# Side-chain replacements in a minibinder against the toxin PasT

A tryptophan on a largely hydrophobic helix marks this site on PasT (RatA), the ribosome association toxin of the RatAB toxin-antitoxin module from Streptosporangiaceae. Loops bearing aspartates and a few strand residues complete the surface. All structures and binding effects described here were computed, not measured.

Target sequence: MPQISATAFVPASAAELRQIVREGIGLPTLAPHVLEVEPQSDGTARWSVLLNGSRVGWTQREATTSGQRLVFTQTQGDFDSLAVTWTFAPDCAGTWVGLNIAFHLGIDGLAPLLDPIWAQSLRAHADLLLSALASAKEPNDHD

Starting binder, 91 residues: SKEEKKKEYEERIKEALKILKEKKKTYPKKDKKRVFRLFLNTIVLFKINPDFFFNPNKKLTKKEQEELEKKNEIIENLDLDGLEELFDKLQ

The two are predicted to dock like this:
């Protein structure tokens, strides 16, 4: 199963960042390529993002996790399988935030050719999202 | 190095296109729509600005972003027959 990882330092507490990610509804404001994060009545959340300029959507559910991790798995959507793991490691004046995305496109015979391309797209998504979190928490704005 | 990466992706795209043309009849109908859409989205972005694939901090220009959104909206709203028609017309 192909996977990507990204990490960034965010000058905010791990608890605050974990809650922002867990709720998710504020992420489209921070990172415009995240088009929608909508909680559902059954405890899942619908995600829609812009990957390679196209709308890619999935519904995810939070799996049982420990306090420094949030794990989400796709229940239905545009991937054959998708697992998103967030980590929050406190450090001095902030948090090292990690994002790992494991995916399977489920395209018979084409995985070796297409997986690297789509891994690069998911890595770009992860980098943009972490950069948006880091920028949103920098103390250069007074608000 | 950017030119080498561009040629590498062009070769990967050509190989994927060849496989898809040979195998399209063997994919289940539900997978065909997803496969064609994913592949077409990749091709459109690559043709509009291939450097976007190699530079994660690169931003598309306003004109490029508008063109990408227009083309991908068309692809998103097509049924399987329309997607297959666009796929068969790939350059």
């Amino acid at each position: 199963m192909p996977q990507i990882s990204a990490t960034a330092f965010v000058p905010a507490s791990a608890a605050e960042l974990r809650q922002i990610v867990r709720e998710g509804i504020g992420l489209p404001t921070l990172a415009p390529h995240v088009l929608e994060v909508e909680p559902q009545s059954d405890g899942t959340a619908r995600w829609s993002v812009l990957l390679n300029g196209s709308r890619v959507g999935w519904t995810q559910r939070e799996a049982t996790t420990s306090g420094q991790r949030l794990v989400f798995t796709q229940t239905q959507g545009d991937f054959d399988s998708l697992a998103v793991t967030w980590t929050f490691a406190p450090d001095c004046a902030g948090t090292w935030v990690g994002l790992n995305i494991a995916f399977h496109l489920g395209i018979d015979g084409l995985a070796p050719l297409l997986d690297p391309i789509w891994a690069q797209s998911l890595r770009a998504h992860a980098d943009l999202l972490l950069s948006a979190l880091a920028s949103a928490k920098e103390p250069n704005d007074h608000d | 190095s950017k030119e080498e990466k561009k040629k590498e992706y062009e070769e990967r795209i050509k190989e994927a296109l060849k496989i898809l043309k040979e195998k399209k009849k063997t994919y289940p109908k539900k997978d065909k729509k997803r496969v064609f859409r994913l592949f077409l989205n990749t091709i459109v972005l690559f043709k509009i600005n291939p450097d976007f694939f190699f530079n994660p901090n690169k931003k598309l220009t306003k004109k490029e972003q508008e063109e990408l959104e227009k083309k991908n909206e068309i692809i998103e709203n097509l049924d399987l027959d329309g997607l297959e028609e666009l796929f068969d017309k790939l350059q």

Initially, binder helix 1 lay against target Leu110 and Leu113, while helix 2 reached target Asp78, Ile107 and Trp118. Helix 3 met target Ile117, and helix 4 met target Gly53. Each candidate was compared with the parent sequence, meaning the best design up to that point.

## 1. Ile19Lys, Arg34Glu, Phe53Arg and Leu68Ile

Together, these replacements were predicted to strongly disfavor complex formation. The candidate could not be reliably placed on the target. Charges had displaced hydrophobic side chains beside target Leu110, Leu113 and Ile117, and an acid had replaced the arginine beside target Asp78. Either change could be costly, but neither was isolated.

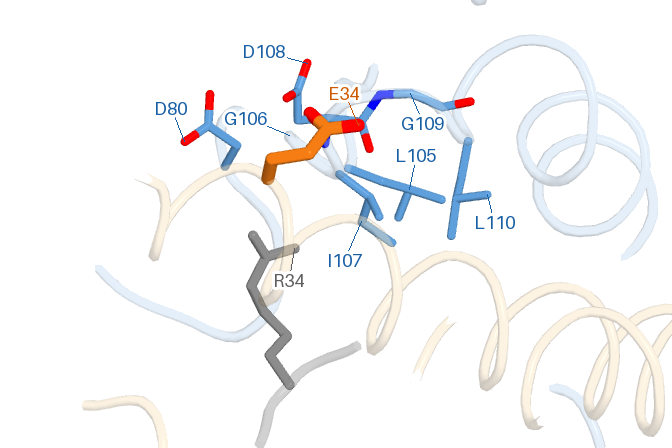
Arg34Glu near target Asp80 and Leu105 to Leu110, with the candidate overlaid on the earlier pose (old side chain gray, new orange, target residues blue). Throughout, dashed lines are the polar contacts of just the one model drawn; only those that persist from model to model count as bonds in the text.

## 2. Glu11Lys

Carrying Glu11Lys, the binder was improved in predicted binding and became the parent sequence. Neither side chain at this helix 1 position held a lasting contact with the target. Elsewhere, binder Lys23 gained a salt bridge to target Asp108, while binder Tyr9 lost its contacts. The benefit was presumably indirect.

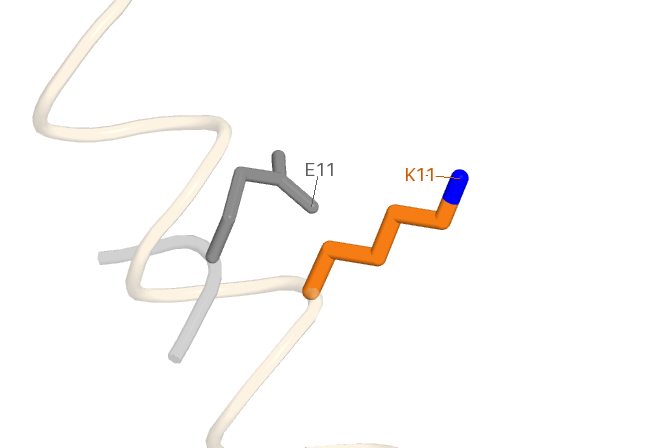
Glu11Lys, with no target residue near enough to be drawn.

## 3. Leu68Arg

The computed effect of Leu68Arg on binding was negative. Leucine on helix 4 had rested against target Asn52 and Gly53. Arginine hydrogen-bonded to the Asn52 backbone but left Gly53, and binder Thr42 lost its hydrogen bond to target Trp118. A compact nonpolar side chain may fit this turn better.

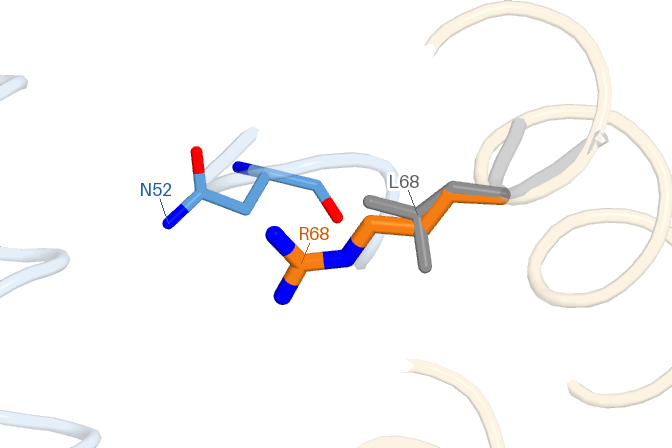
Leu68Arg beside target Asn52, with the old binder overlaid on the new pose.

## 4. Leu38Lys

For Leu38Lys, predicted binding was lower. Lysine on helix 2 kept leucine's contact with target Trp118 and added a salt bridge to target Asp78. The ion pair probably did not repay the cost of drawing a charge out of water next to an aromatic ring.

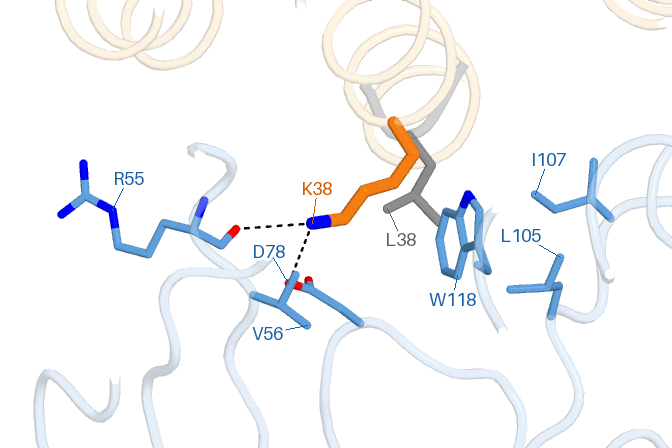
Leu38Lys among target Asp78, Leu105, Ile107 and Trp118.

## 5. Arg34Ala

With Arg34Ala installed, the design was expected to be an inferior binder. The helix 2 arginine had donated hydrogen bonds to the backbone of target Asp78 and Leu105, whereas alanine merely touched Asp78. The pose shifted and binder Lys23 lost its salt bridge, suggesting that the arginine helped position the whole binder.

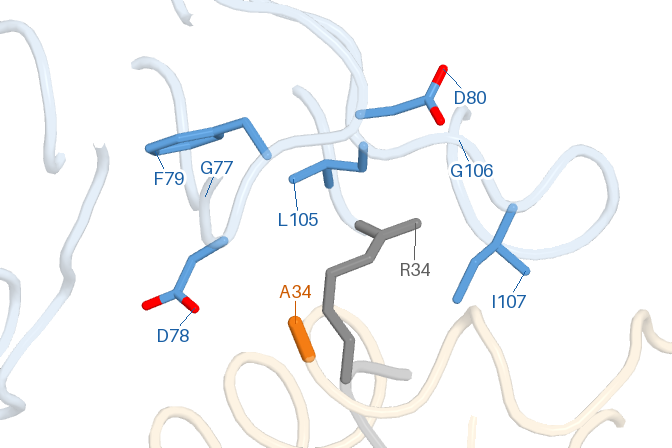
Arg34Ala near target Asp78, Phe79, Asp80 and Leu105.

## 6. Phe53Tyr

The Phe53Tyr candidate was predicted to bind about as well as the parent sequence and was not retained. Both rings lay against target Ile117 from helix 3, and the added hydroxyl found no partner on the target.

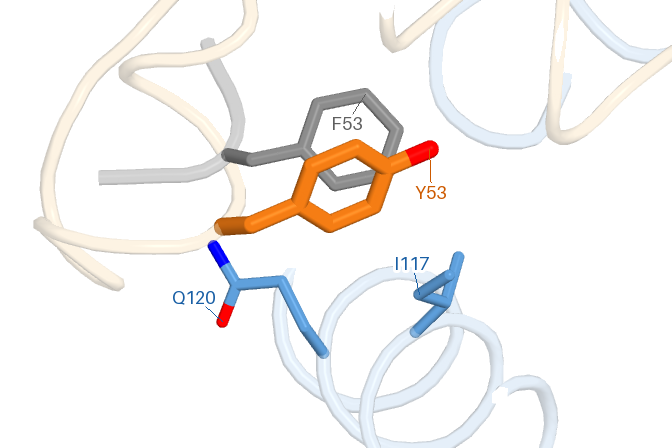
Phe53Tyr beside target Ile117 and Gln120.

## 7. Arg37Val and Leu38Lys

This pair disfavored complex formation in the model. No dependable pose emerged. Valine could not reproduce the salt bridge from binder Arg37 to target Asp78, and the lysine had already been unfavorable alone.

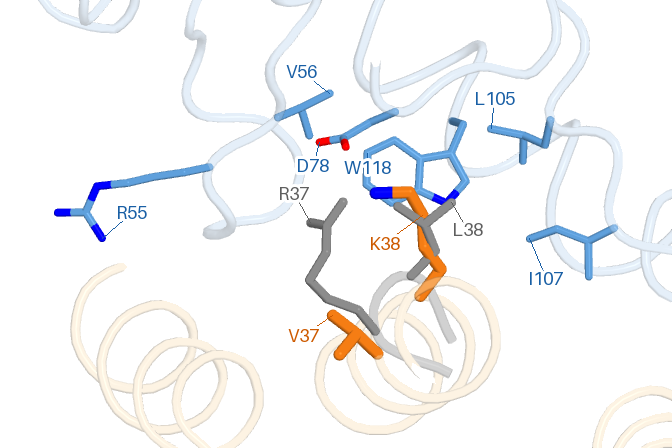
Arg37Val and Leu38Lys near target Arg55, Asp78 and Trp118.

## 8. Ile19Leu and Leu38Glu

Carrying both replacements, the binder was impaired in predicted binding. Its placement was again uncertain. Binder Ile19 had touched target Gly109 and Leu110, and leucine was a conservative substitute. An acid between target Trp118 and Asp78 seemed the likelier liability, though it was not tested separately.

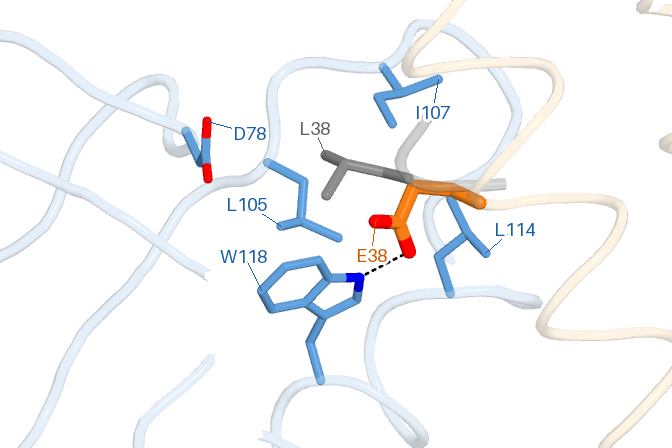
Leu38Glu near target Asp78, Leu114 and Trp118.

## 9. Asn72Gln

The modelled effect of Asn72Gln on binding was negative. The longer amide on helix 4 kept the hydrogen bond to the target Gly53 backbone and added one to target Ser54. However, binder Arg34 and Phe52 lost hydrogen bonds to target Asp78 and Gln120, so the extra length may have nudged the interface out of register.

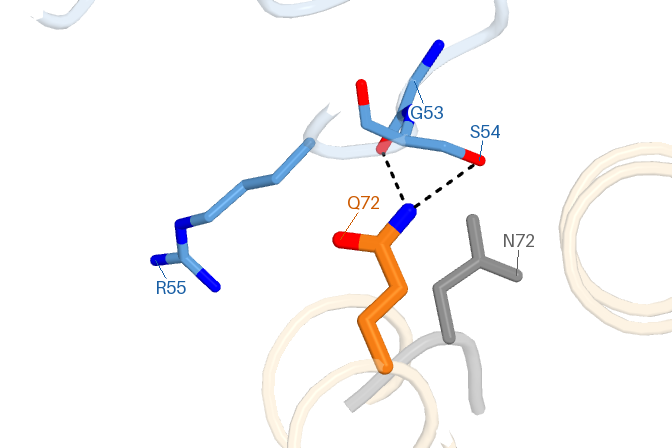
Asn72Gln beside target Gly53, Ser54 and Arg55.

## 10. Asn41Val

For Asn41Val, computed binding was steady, and the parent sequence stayed. Asparagine on helix 2 had only grazed target Ser54, while valine reached target Trp118. Binder Lys23 and Tyr27 lost their polar links to target Asp108, which perhaps offset the gain.

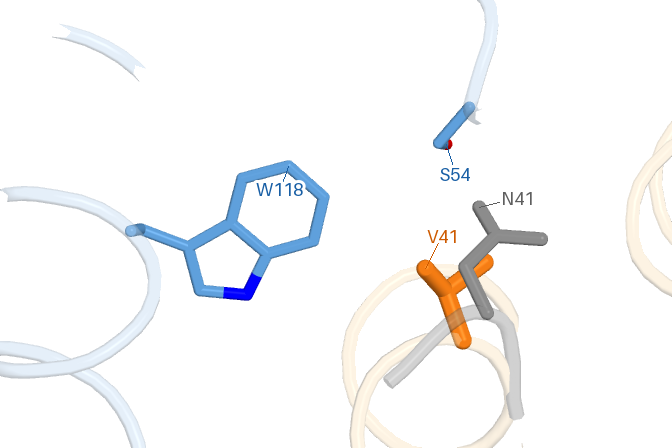
Asn41Val near target Ser54 and Trp118.

## 11. Tyr27Glu and Val35Ile

With these installed, the design was predicted to be a far superior binder, and both were carried forward. The loop tyrosine had touched target Ile107 and Asp108, but glutamate made no persistent contact. Isoleucine on helix 2 still met Ile107, with an extra carbon to cover it. Binder Arg12 gained a hydrogen bond to the target Pro112 backbone. Closer hydrophobic fit and a resettled helix 1 were plausible causes, but credit could not be divided.

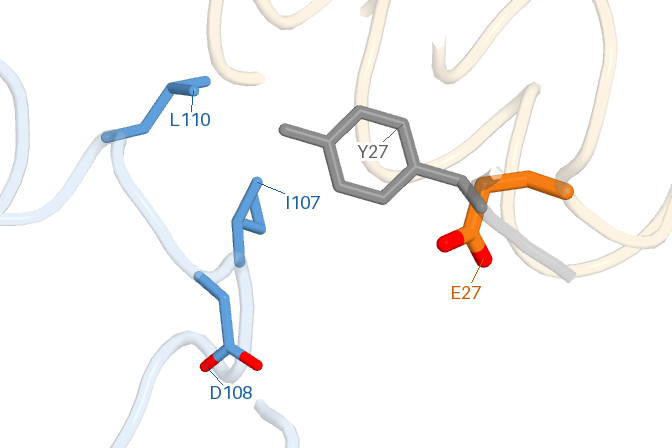
Tyr27Glu near target Ile107, Asp108 and Leu110.

## 12. Leu17Val, Arg37Lys, Leu68Ile and Glu69Ile

This candidate was expected to bind more avidly than the parent sequence and succeeded it. Lys37 preserved arginine's salt bridge to target Asp78 and hydrogen bond to the target Arg55 backbone. Binder Ile68 stayed against target Gly53, and position 17 remained off the interface. Where glutamate had only brushed target Leu50 and Gly53, Ile69 settled against both. That nonpolar contact may have helped, although no replacement was isolated.

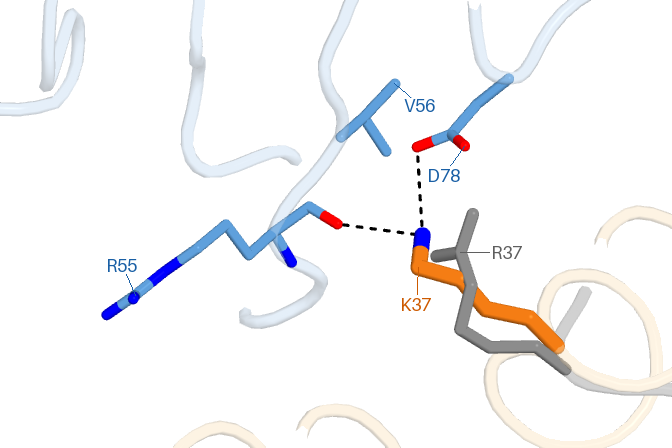
Arg37Lys beside target Arg55, Val56 and Asp78.

## 13. Lys23Tyr, Arg34Gln, Ile35Val and Leu38Lys

These replacements were predicted to disfavor complex formation severely. Tyr23 traded the salt bridge to target Asp108 for contact with target Ile107, which the smaller Val35 still touched. Gln34 hydrogen-bonded to the target Gly77 backbone but gave up Phe79, Asp80 and Leu105. Lys38 bonded to the backbone of target Asp78 and Leu105, yet again put charge beside Trp118. Several losses probably combined.

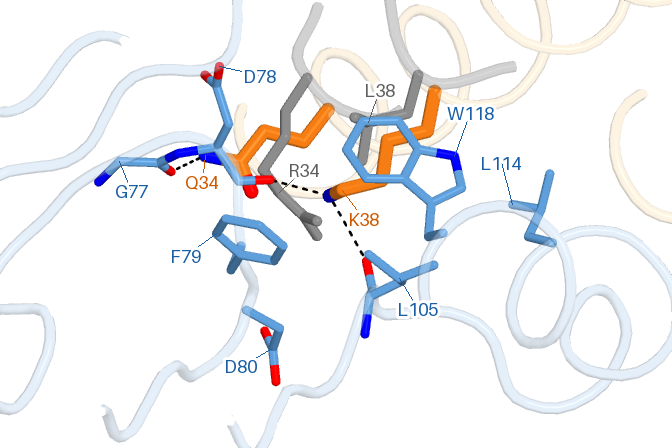
Arg34Gln and Leu38Lys near target Gly77, Asp78, Leu105 and Trp118.

## 14. Leu20Ile, Leu38Ala, Phe52Tyr and Asn57Val

Carrying this set, the binder was greatly impaired in modelled binding. Ile20 kept the contact with target Leu110, and Tyr52 kept phenylalanine's contacts while hydrogen-bonding to target Asn52. Val57 lost a marginal contact with target Gln120. Ala38 scarcely reached target Trp118, making lost coverage of that ring the leading suspect, though an unproven one.

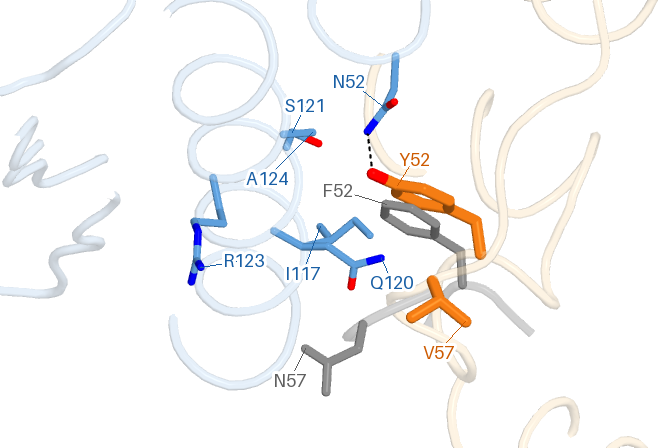
Phe52Tyr and Asn57Val near target Asn52, Ile117 and Gln120.

## 15. Asn41Ala and Gln91Glu

The predicted effect of this pair on binding was negative. Alanine still touched target Trp118 but lost asparagine's contact with target Ser54, while the binder's terminal residue stayed clear of the interface. Since valine had been tolerated at position 41, alanine may have been too small, although the added charge could also have mattered.

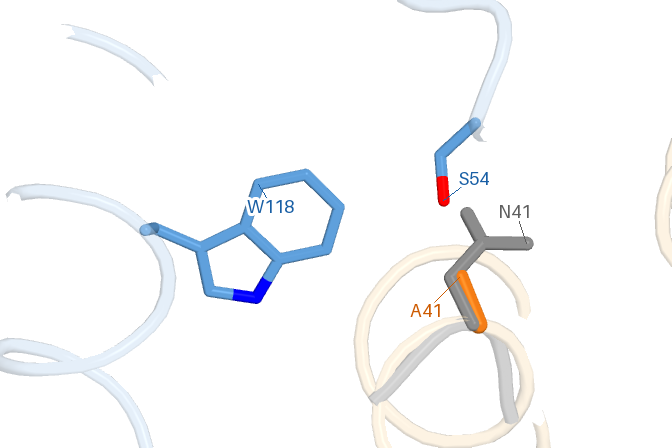
Asn41Ala near target Ser54 and Trp118.

## 16. Tyr9Phe

For Tyr9Phe, computed binding was lower. Both rings lay against target Leu113 from helix 1, and the contacts did not explain why losing the hydroxyl mattered.

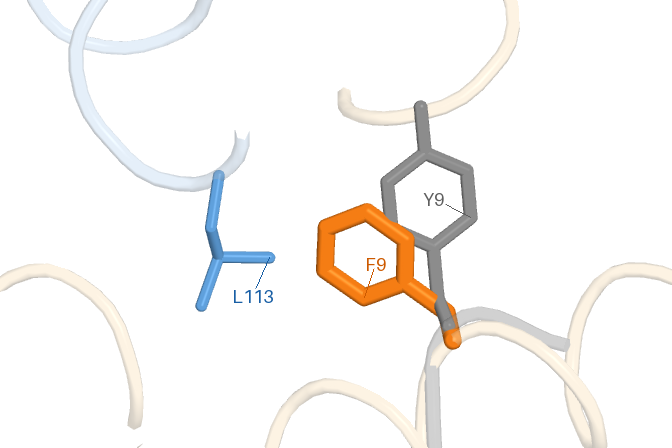
Tyr9Phe beside target Leu113.

## 17. Thr42Val and Phe53Val

With both valines installed, the design was expected to be an equivalent binder and was not adopted. Val42 exchanged threonine's hydrogen bond to target Trp118 for nonpolar contact with Trp118 and Ile117, while still touching Leu114. Val53 kept the contact with target Ile117, suggesting that a ring was not essential there.

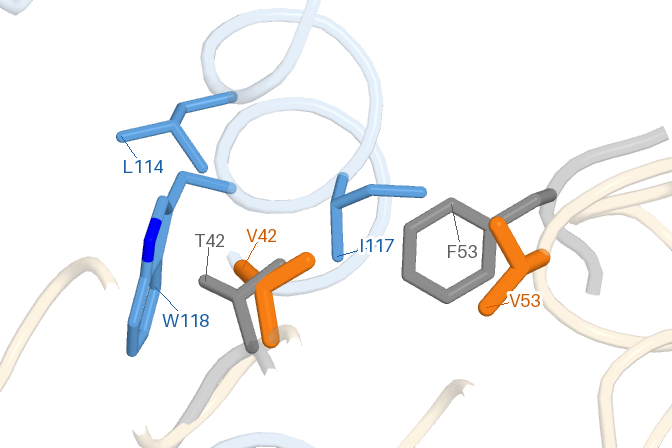
Thr42Val and Phe53Val near target Leu114, Ile117 and Trp118.

## The resulting design

Candidate 12 was the best overall, with a confidently modelled interface and predicted binding far above that of the starting binder. It carried Glu11Lys, Leu17Val, Tyr27Glu, Val35Ile, Arg37Lys, Leu68Ile and Glu69Ile.

Final sequence: SKEEKKKEYEKRIKEAVKILKEKKKTEPKKDKKRIFKLFLNTIVLFKINPDFFFNPNKKLTKKEQEEIIKKNEIIENLDLDGLEELFDKLQ

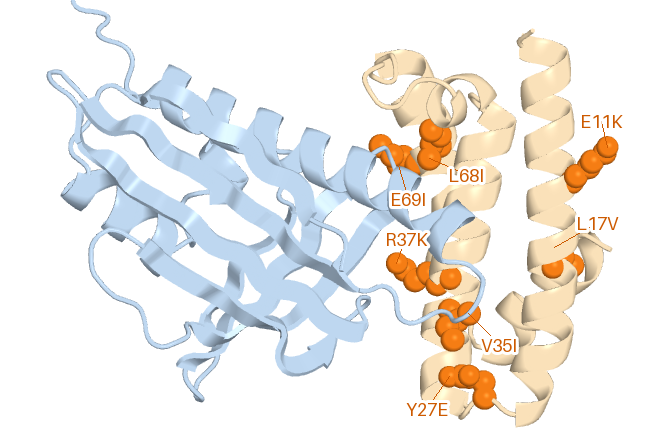
The final complex, with the target pale blue, the binder pale orange and side chains that differ from the start as orange spheres.

## What the predictions favor at this site

The predictions favor a nonpolar core, with binder Leu38 against target Trp118 and Ile35 against target Ile107. Binder Ala16, Ile19, Leu20 and Phe39 surround target Leu110, and tyrosine is preferred to phenylalanine at position 9, beside target Leu113. Positions 41, 42 and 53 appear more permissive, accepting valine.

Around that core, the favored designs present positive charge to the target's acidic loops: Arg34 beside Asp78 and the Leu105 backbone, lysine or arginine at 37 for Asp78, and Lys23 for Asp108. On helix 4, they place aliphatic side chains at 68 and 69 over target Gly53 and Leu50, with the short amide of Asn72 bonding to the target backbone.

The predictions argue against charge or a very small side chain at binder position 38, removal of the basic residues at 34 and 37, arginine at 68 and glutamine at 72. An added hydrogen bond or salt bridge did not by itself signal better predicted binding.